Designing a minibinder for a nuclear transport factor 2 family protein

The target is a nuclear transport factor 2 family protein from Actinomycetota.

Target sequence: MTEEHPNAALVRRLFAAFGRDPKVIAAALSRDVVWRVPGNTAMSGEYRGPLDVVAFLRRTGTETEGTYRSSLHTVLADDDWAVAIYRAMGTRNGIDLDVDQALVMRISDGRITEVTAVPLDSSFDAFWA

Starting minibinder: MSERERRALEEVERLEREYEEARRAFKEFEKRYDDERYIDYLFLALVDIQELIYLFAAAIGDPERAREYERRVNEGLNEFYRELERFARR

In silico complex, binder last:
């Protein structure tokens, strides 16, 4: 029997909710969450509070006409941190994305307080330009 | 775009503005009150309203579904303000 860290389970539930259940997404986030997307793309910036994060996540769907997908590879977590490594796929403006990416998360009291998106491939910038 | 669809899109825009006002009211409520369970309840109601507006906008080409989502947005907004007022009267 495998017992997963509660914070890893939280992150798996978050990924399962993408594109499906905004209440599950919002409930996983602290009220003062900050979701950071580095770089200089149309999607780059800071999204503060769960309502703004949910709107940002919805935008990934609308900007890709519903083709954007995140497929979770692995989650590593302890009491304070989690890292999710996942495959991001989609089509936008005739450009295809199919790369690995990471989210680095801080967690407190069972809720995510900070998220930093970490592109693992330079294709990220061209896709989201 | 049909005349019906144009009017529905105008309603989406109106409801988005009402939603933004509800968000501001919630932020003011959150500053003044410290009932965590009630704050969570109102917060999750806003998440539902936000999603319903999205579904309304996505359904403008299907009149029956669009009317149903619009009804649910209005119901959600009405309930949100009713609960805010009820709590504030304590």
């Amino acid at each position: 029997m495998t017992e997963e860290h509660p914070n890893a389970a939280l992150v798996r539930r978050l990924f399962a909710a993408f594109g499906r259940d905004p209440k599950v997404i919002a409930a996983a986030l602290s009220r003062d969450v900050v979701w950071r997307v580095p770089g200089n793309t149309a999607m780059s910036g800071e999204y503060r509070g769960p309502l703004d994060v949910v709107a940002f996540l919805r935008r990934t769907g609308t900007e890709t006409e519903g083709t954007y997908r995140s497929s979770l590879h692995t989650v590593l977590a302890d009491d304070d941190w989690a890292v999710a490594i996942y495959r991001a796929m989609g089509t936008r403006n005739g450009i295809d994305l199919d790369v690995d990416q990471a989210l680095v998360m801080r967690i407190s009291d069972g809720r995510i307080t900070e998220v930093t998106a970490v592109p693992l491939d330079s294709s990220f910038d061209a896709f989201w330009a | 775009m049909s005349e019906r669809e144009r009017r529905a899109l105008e309603e989406v825009e109106r409801l988005e503005r009402e939603y933004e006002e509800a968000r501001r009211a919630f932020k003011e409520f959150e500053k003044r009150y410290d009932d965590e369970r009630y704050i969570d309840y109102l917060f999750l109601a806003l998440v539902d309203i936000q999603e319903l507006i999205y579904l309304f906008a996505a359904a403008i080409g299907d009149p029956e579904r669009a009317r149903e989502y619009e009804r649910r947005v209005n119901e959600g907004l009405n309930e949100f303000y009713r609960e805010l007022e009820r709590f504030a009267r304590r």

All structures and binding outcomes here are computed predictions, not measurements.

Round 1. Q: Are Q50L and Y54R predicted to raise, lower or preserve binding? A: Lower it sharply, leaving no reliable pose. Binder Gln50 hydrogen-bonds to the target's Leu51 backbone, and Tyr54 rests against target Arg58 and Thr62. Leucine's side chain cannot make that bond, and arginine may repel Arg58.

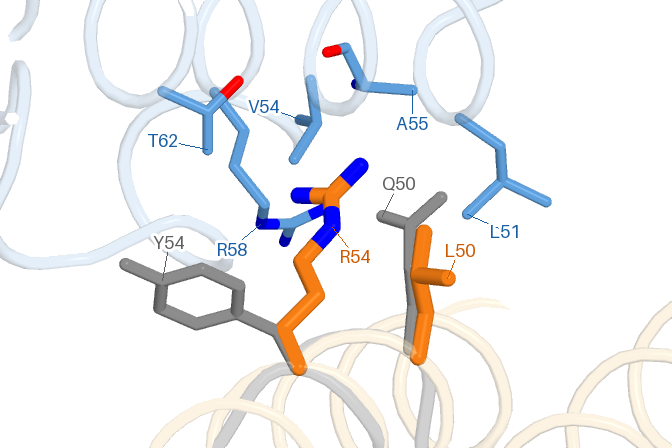
Y54R and Q50L laid onto the earlier pose near target Leu51, Arg58 and Thr62, with old side chains gray, new ones orange and target residues blue. In every panel, a dashed line is a polar contact in that particular model; the text follows the consensus of the predictions, so the two can differ.

Round 2. Q: Are R37D, Y41D and A58M expected to enhance or reduce affinity? A: Enhance it, so all three carry forward. None of these positions had a steady contact. Binder Met58 now grazes target Thr62, while Asp40 loses its salt bridge to target Arg111. These contacts do little to explain the gain.

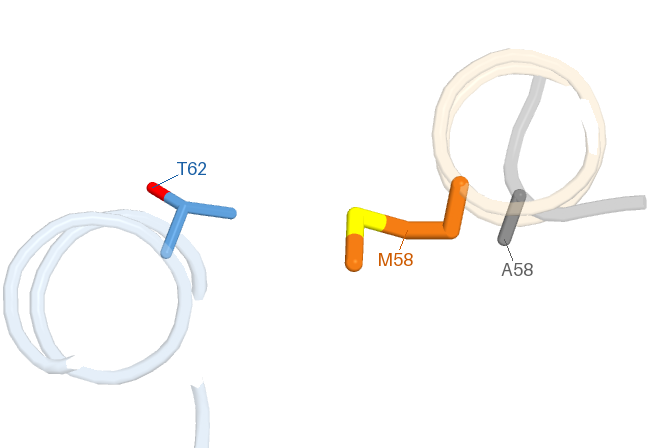
A58M beside target Thr62.

Round 3. Q: With I39V, L46I and E51M, is modelled binding stronger or weaker? A: Much weaker, with no dependable pose. Binder Ile39 brushes target Arg31, Leu46 lies against target Leu51, and Glu51 touches target Pro22 and pairs with Arg58. Methionine cannot form that salt bridge, one plausible cost.

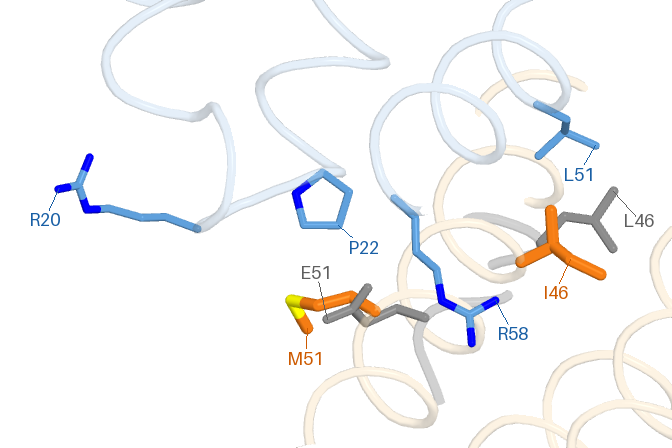
E51M and L46I near target Pro22, Leu51 and Arg58.

Round 4. Q: Do L44K and E51R raise, lower or preserve predicted binding? A: Lower it greatly; no convincing complex emerges. The substitutions put positive charges where binder Leu44 meets target Lys23 and Glu51 meets target Arg58, so repulsion is a likely cause.

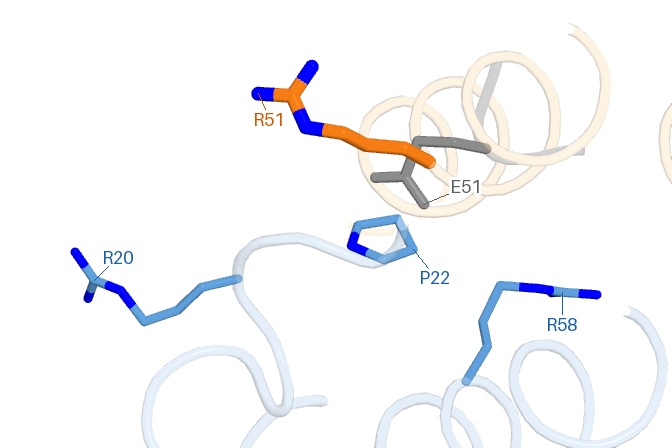
E51R near target Arg20, Pro22 and Arg58.

Round 5. Q: Should we expect E30K, D40W and F43H to enhance or reduce affinity? A: Reduce it heavily, with the pose uncertain. Both binder acids that pair with target Arg31 disappear. Polar histidine also replaces Phe43, which nestles against target Ala26, Arg31, Pro50 and Leu51, a largely nonpolar patch.

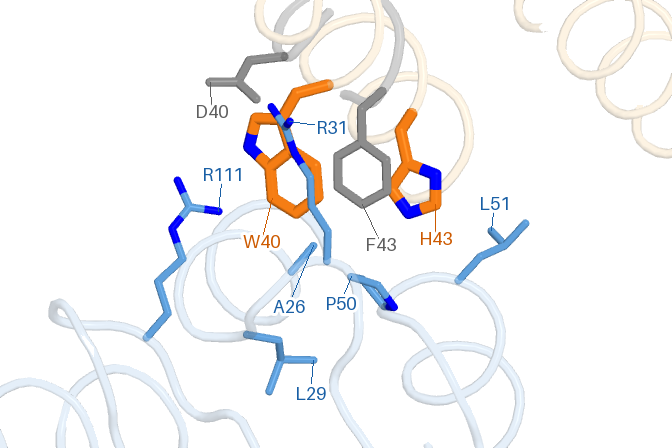
D40W and F43H near target Ala26, Arg31, Pro50 and Leu51.

Round 6. Q: Is predicted binding stronger or weaker with R23L, F43L and Y54I? A: Weaker. Binder position 23 loses its salt bridge to target Asp52 and only skims Leu51. Binder Leu43 keeps target Pro50 and Leu51 but not Ala26 or Arg31, and Ile54 keeps Arg58 but not Thr62. Binder Asp40 trades target Arg31 for Arg111, and Ile39 settles against Arg31. The losses apparently outweigh the gains.

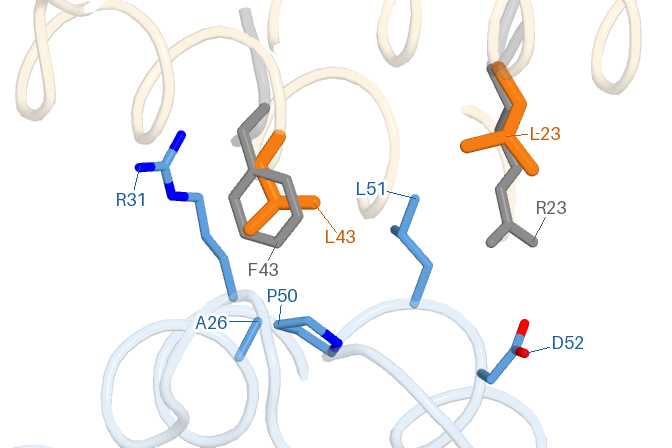
F43L and R23L near target Pro50, Leu51 and Asp52.

Round 7. Q: Would R23E, D48K and Q50N raise, lower or preserve computed binding? A: Lower it steeply, with no trustworthy pose. Two salt bridges become like-charge pairings: binder position 23 with target Asp52, and binder position 48 with target Lys23. Asparagine may also be too short for Gln50's bond to the target's Leu51 backbone.

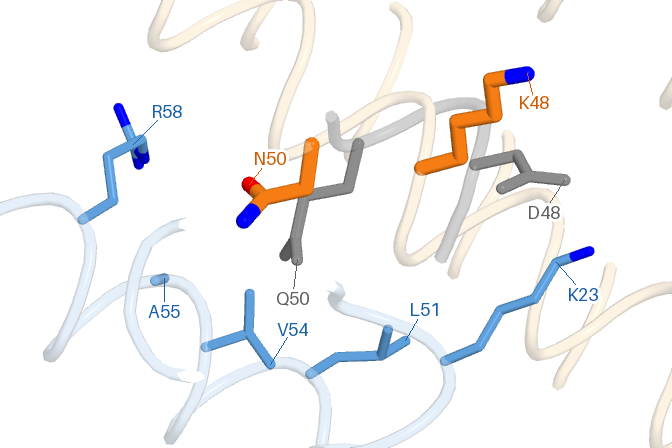
Q50N and D48K near target Lys23, Leu51 and Arg58.

Round 8. Q: Are D40L and F43L expected to enhance or reduce affinity? A: Enhance it greatly, and both are kept. Binder Leu40 exchanges a salt bridge with target Arg31 for nonpolar contact with Ala27, while Leu43 retains Pro50 and Leu51. Binder Glu36 and Ile39 now engage target Arg31, though Glu51 leaves Pro22. F43L also appeared in round 6's weaker variant, so its effect may depend on its companions.

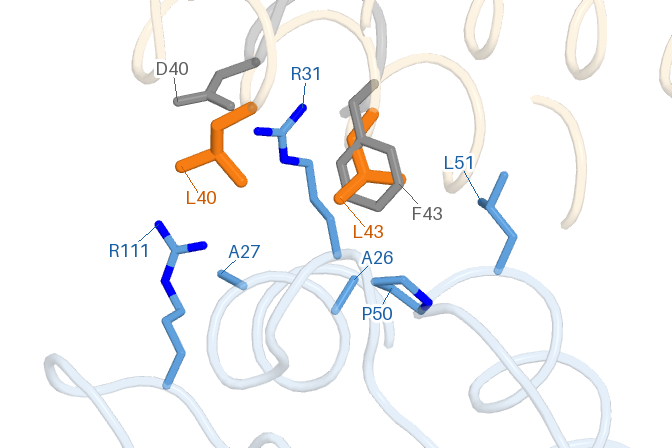
F43L and D40L near target Ala27, Arg31, Pro50 and Leu51.

Round 9. Q: With E51D and Y54T, is modelled binding stronger or weaker? A: Stronger, and both join the best design so far. Binder Asp51 keeps the salt bridge to target Arg58, presses against it and hydrogen-bonds to Thr62. Binder Thr54 retains only Thr62. The pose shifts, perhaps allowed by the shorter side chains: binder Phe26 reaches target Leu51, Lys27 bonds to the Arg48 backbone, and Glu30 adds a backbone hydrogen bond with Arg31. Binder Glu36 and Ile39 release target Arg31, and Val47 leaves Pro22.

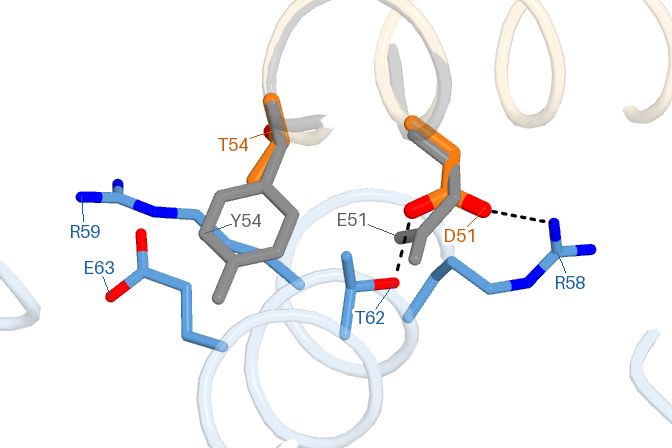
E51D and Y54T near target Arg58 and Thr62, with the old binder laid onto the new pose.

Round 10. Q: Are K31R, Y38D and R89G predicted to raise, lower or preserve binding? A: Roughly preserve it, and they are not adopted. None of these binder positions steadily touches the target before or after, although binder Lys27 loses its bond to target Arg48.

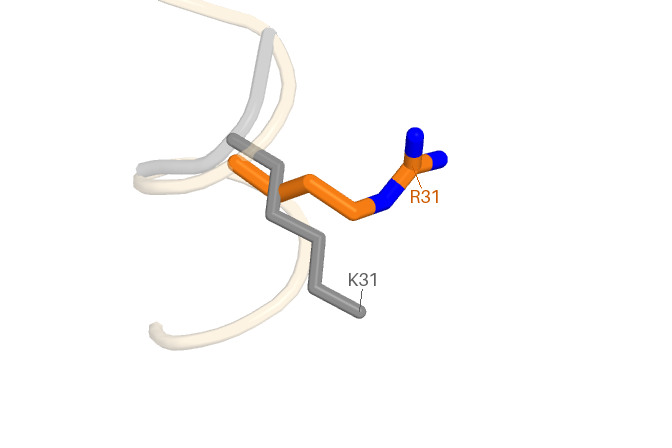
K31R, with no target residue close enough to draw.

Round 11. Q: Are E10R, E11I and K31R expected to enhance or reduce affinity? A: Reduce it. These binder positions also stay out of steady contact. The Lys27 bond goes again, and binder Thr54 leaves target Thr62. Removing two acids might disfavor a positively charged target surface, but the contacts give no direct explanation.

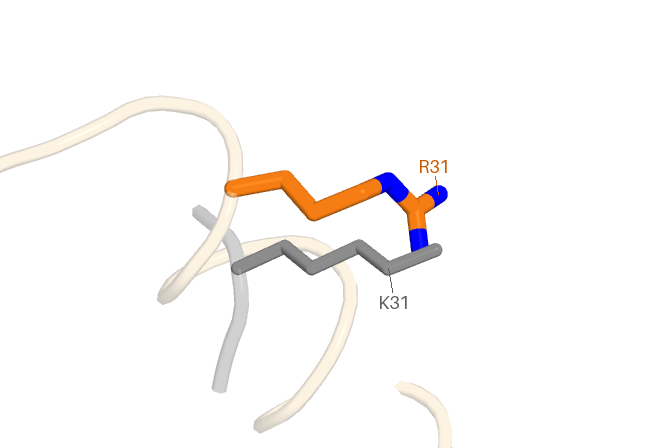
K31R, with no target residue in drawing range.

Round 12. Q: Is predicted binding stronger or weaker with E30D and L46Y? A: Far weaker, without a credible pose. Binder Glu30 holds target Arg31 through a salt bridge, packing and a backbone hydrogen bond, and Leu46 rests on target Leu51. Aspartate may fall short, tyrosine may crowd its site, or both.

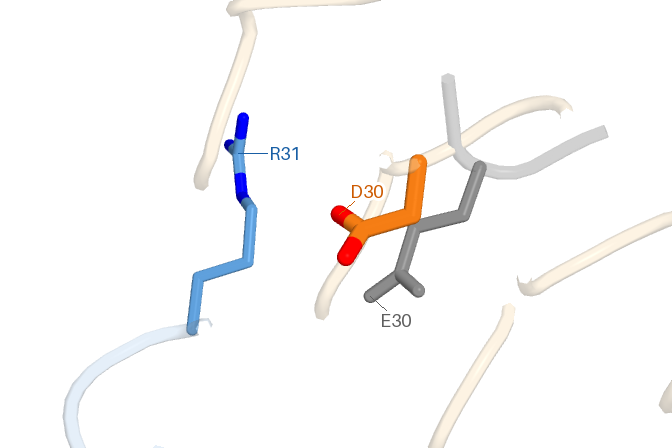
E30D beside target Arg31.

Round 13. Q: Do E18A, Y33G and L44V raise, lower or preserve computed binding? A: Approximately preserve it, so the best design so far stands. Binder position 18 makes no steady contact either way, and loop position 33 loses only a glancing touch of target Arg31. Binder Val44 keeps target Pro22 but loses Lys23, which seems tolerable.

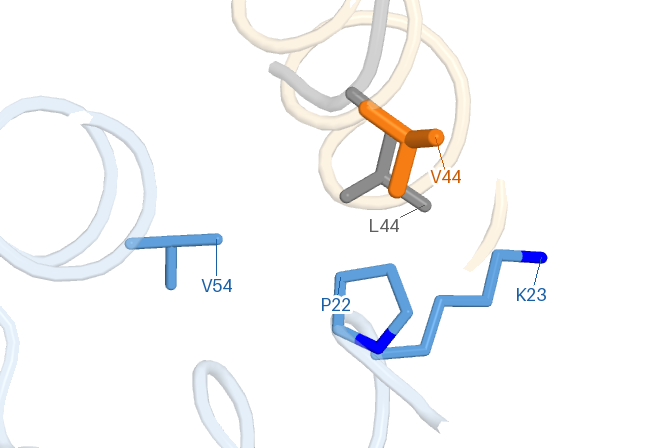
L44V near target Pro22 and Lys23.

Round 14. Q: Should we expect F26I and L55R to enhance or reduce affinity? A: Reduce it greatly. Binder position 26 loses target Leu51, and position 55 loses Thr62. The pose shifts, restoring the contacts given up in round 9 but breaking that round's new bonds to target Arg48 and Arg31, plus binder Asp41's salt bridge to target Lys23. The two hydrophobic side chains may help hold the binder in place.

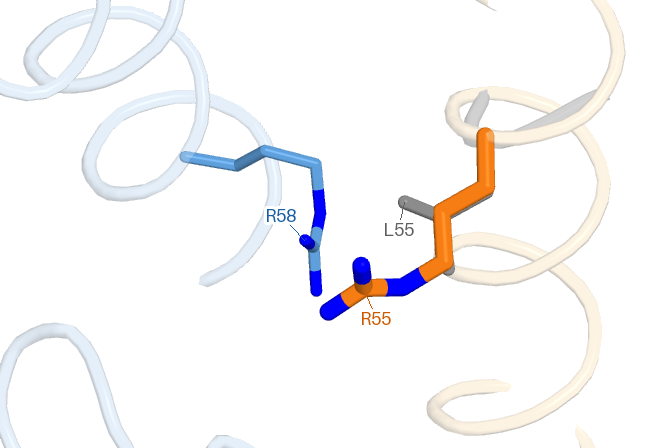
L55R near target Arg58, with the old binder laid onto the new pose.

Round 15. Q: With D41P, L43D and V47L, is modelled binding stronger or weaker? A: Much weaker, in a different pose. Binder Pro41 loses target Lys23, and Asp43 loses Pro50 and Leu51. Binder Val47 sat against target Val54, Ala55 and Arg58; leucine merely brushes Gly19. Proline may distort the helix, and aspartate is a poor match for a nonpolar patch.

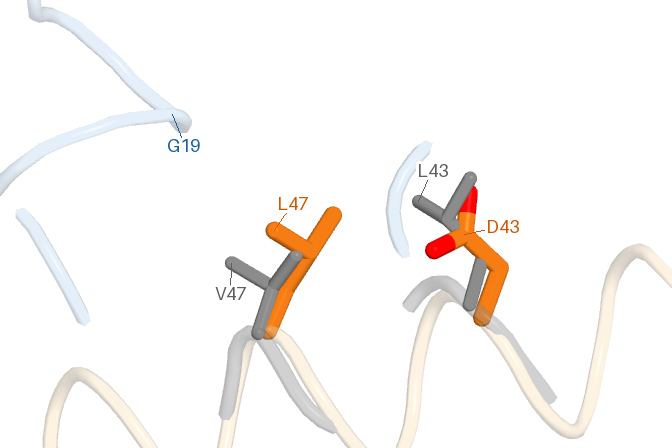
V47L and L43D with target Gly19, the old binder laid onto the new pose.

Round 16. Q: Are L40R, L43Q and M58R predicted to raise, lower or preserve binding? A: Lower it sharply. Binder Arg40 leaves target Lys23 and bonds to the Ala26 and Leu29 backbones, but lies against like-charged Arg111. Binder Gln43 still meets target Pro50 and Leu51, now with a polar group, and position 58 loses Thr62 and Glu63. The pose shifts much as in round 14, and binder Arg23 leaves target Leu51. Repulsion and poorer packing probably contribute.

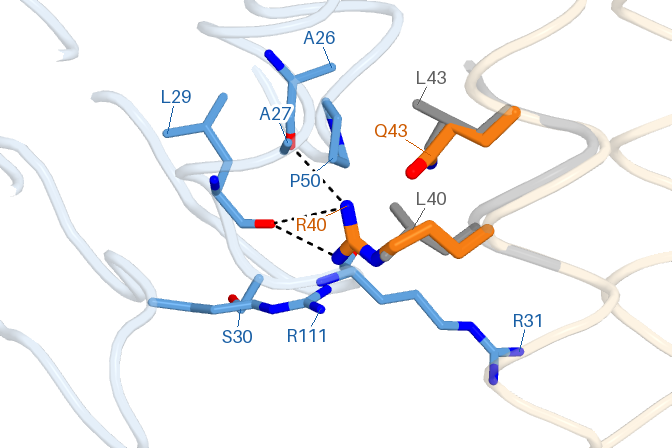
L40R and L43Q near target Ala26, Leu29, Pro50 and Arg111, with the old binder laid onto the new pose.

The best design overall comes from round 9 and carries R37D, D40L, Y41D, F43L, E51D, Y54T and A58M. It is predicted to bind far better than the starting design, with a confidently modelled interface.

Final minibinder: MSERERRALEEVERLEREYEEARRAFKEFEKRYDDEDYILDLLLALVDIQDLITLFAMAIGDPERAREYERRVNEGLNEFYRELERFARR

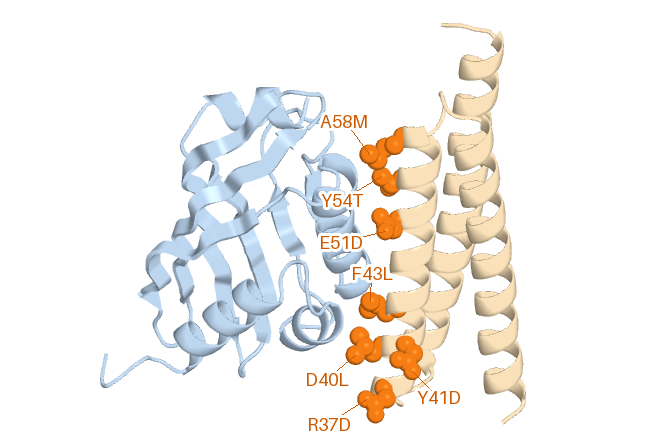
The final complex, with the target pale blue, the binder pale orange and side chains that differ from the start as orange spheres.

What does this target want? The predictions favor a nonpolar center: binder Phe26, Leu43 and Leu46 around target Leu51, Val47 against target Val54 and Ala55, and Leu40 and Leu44 by target Lys23 and Pro22, with valine tolerated at 44. Further along the second helix, binder Thr54, Leu55 and Met58 cover target Thr62.

Around this center, they favor complementary charges: binder Glu30 for target Arg31, Asp41 for Lys23, Asp48 and Asp51 for Arg58, and Arg23 for Asp52. Because substitutions came in groups, these individual preferences are inferences. The predictions argue against adding positive charge near the target's arginines and lysine, removing the paired acids, putting polar groups at binder position 43, and enlarging positions 46 or 47.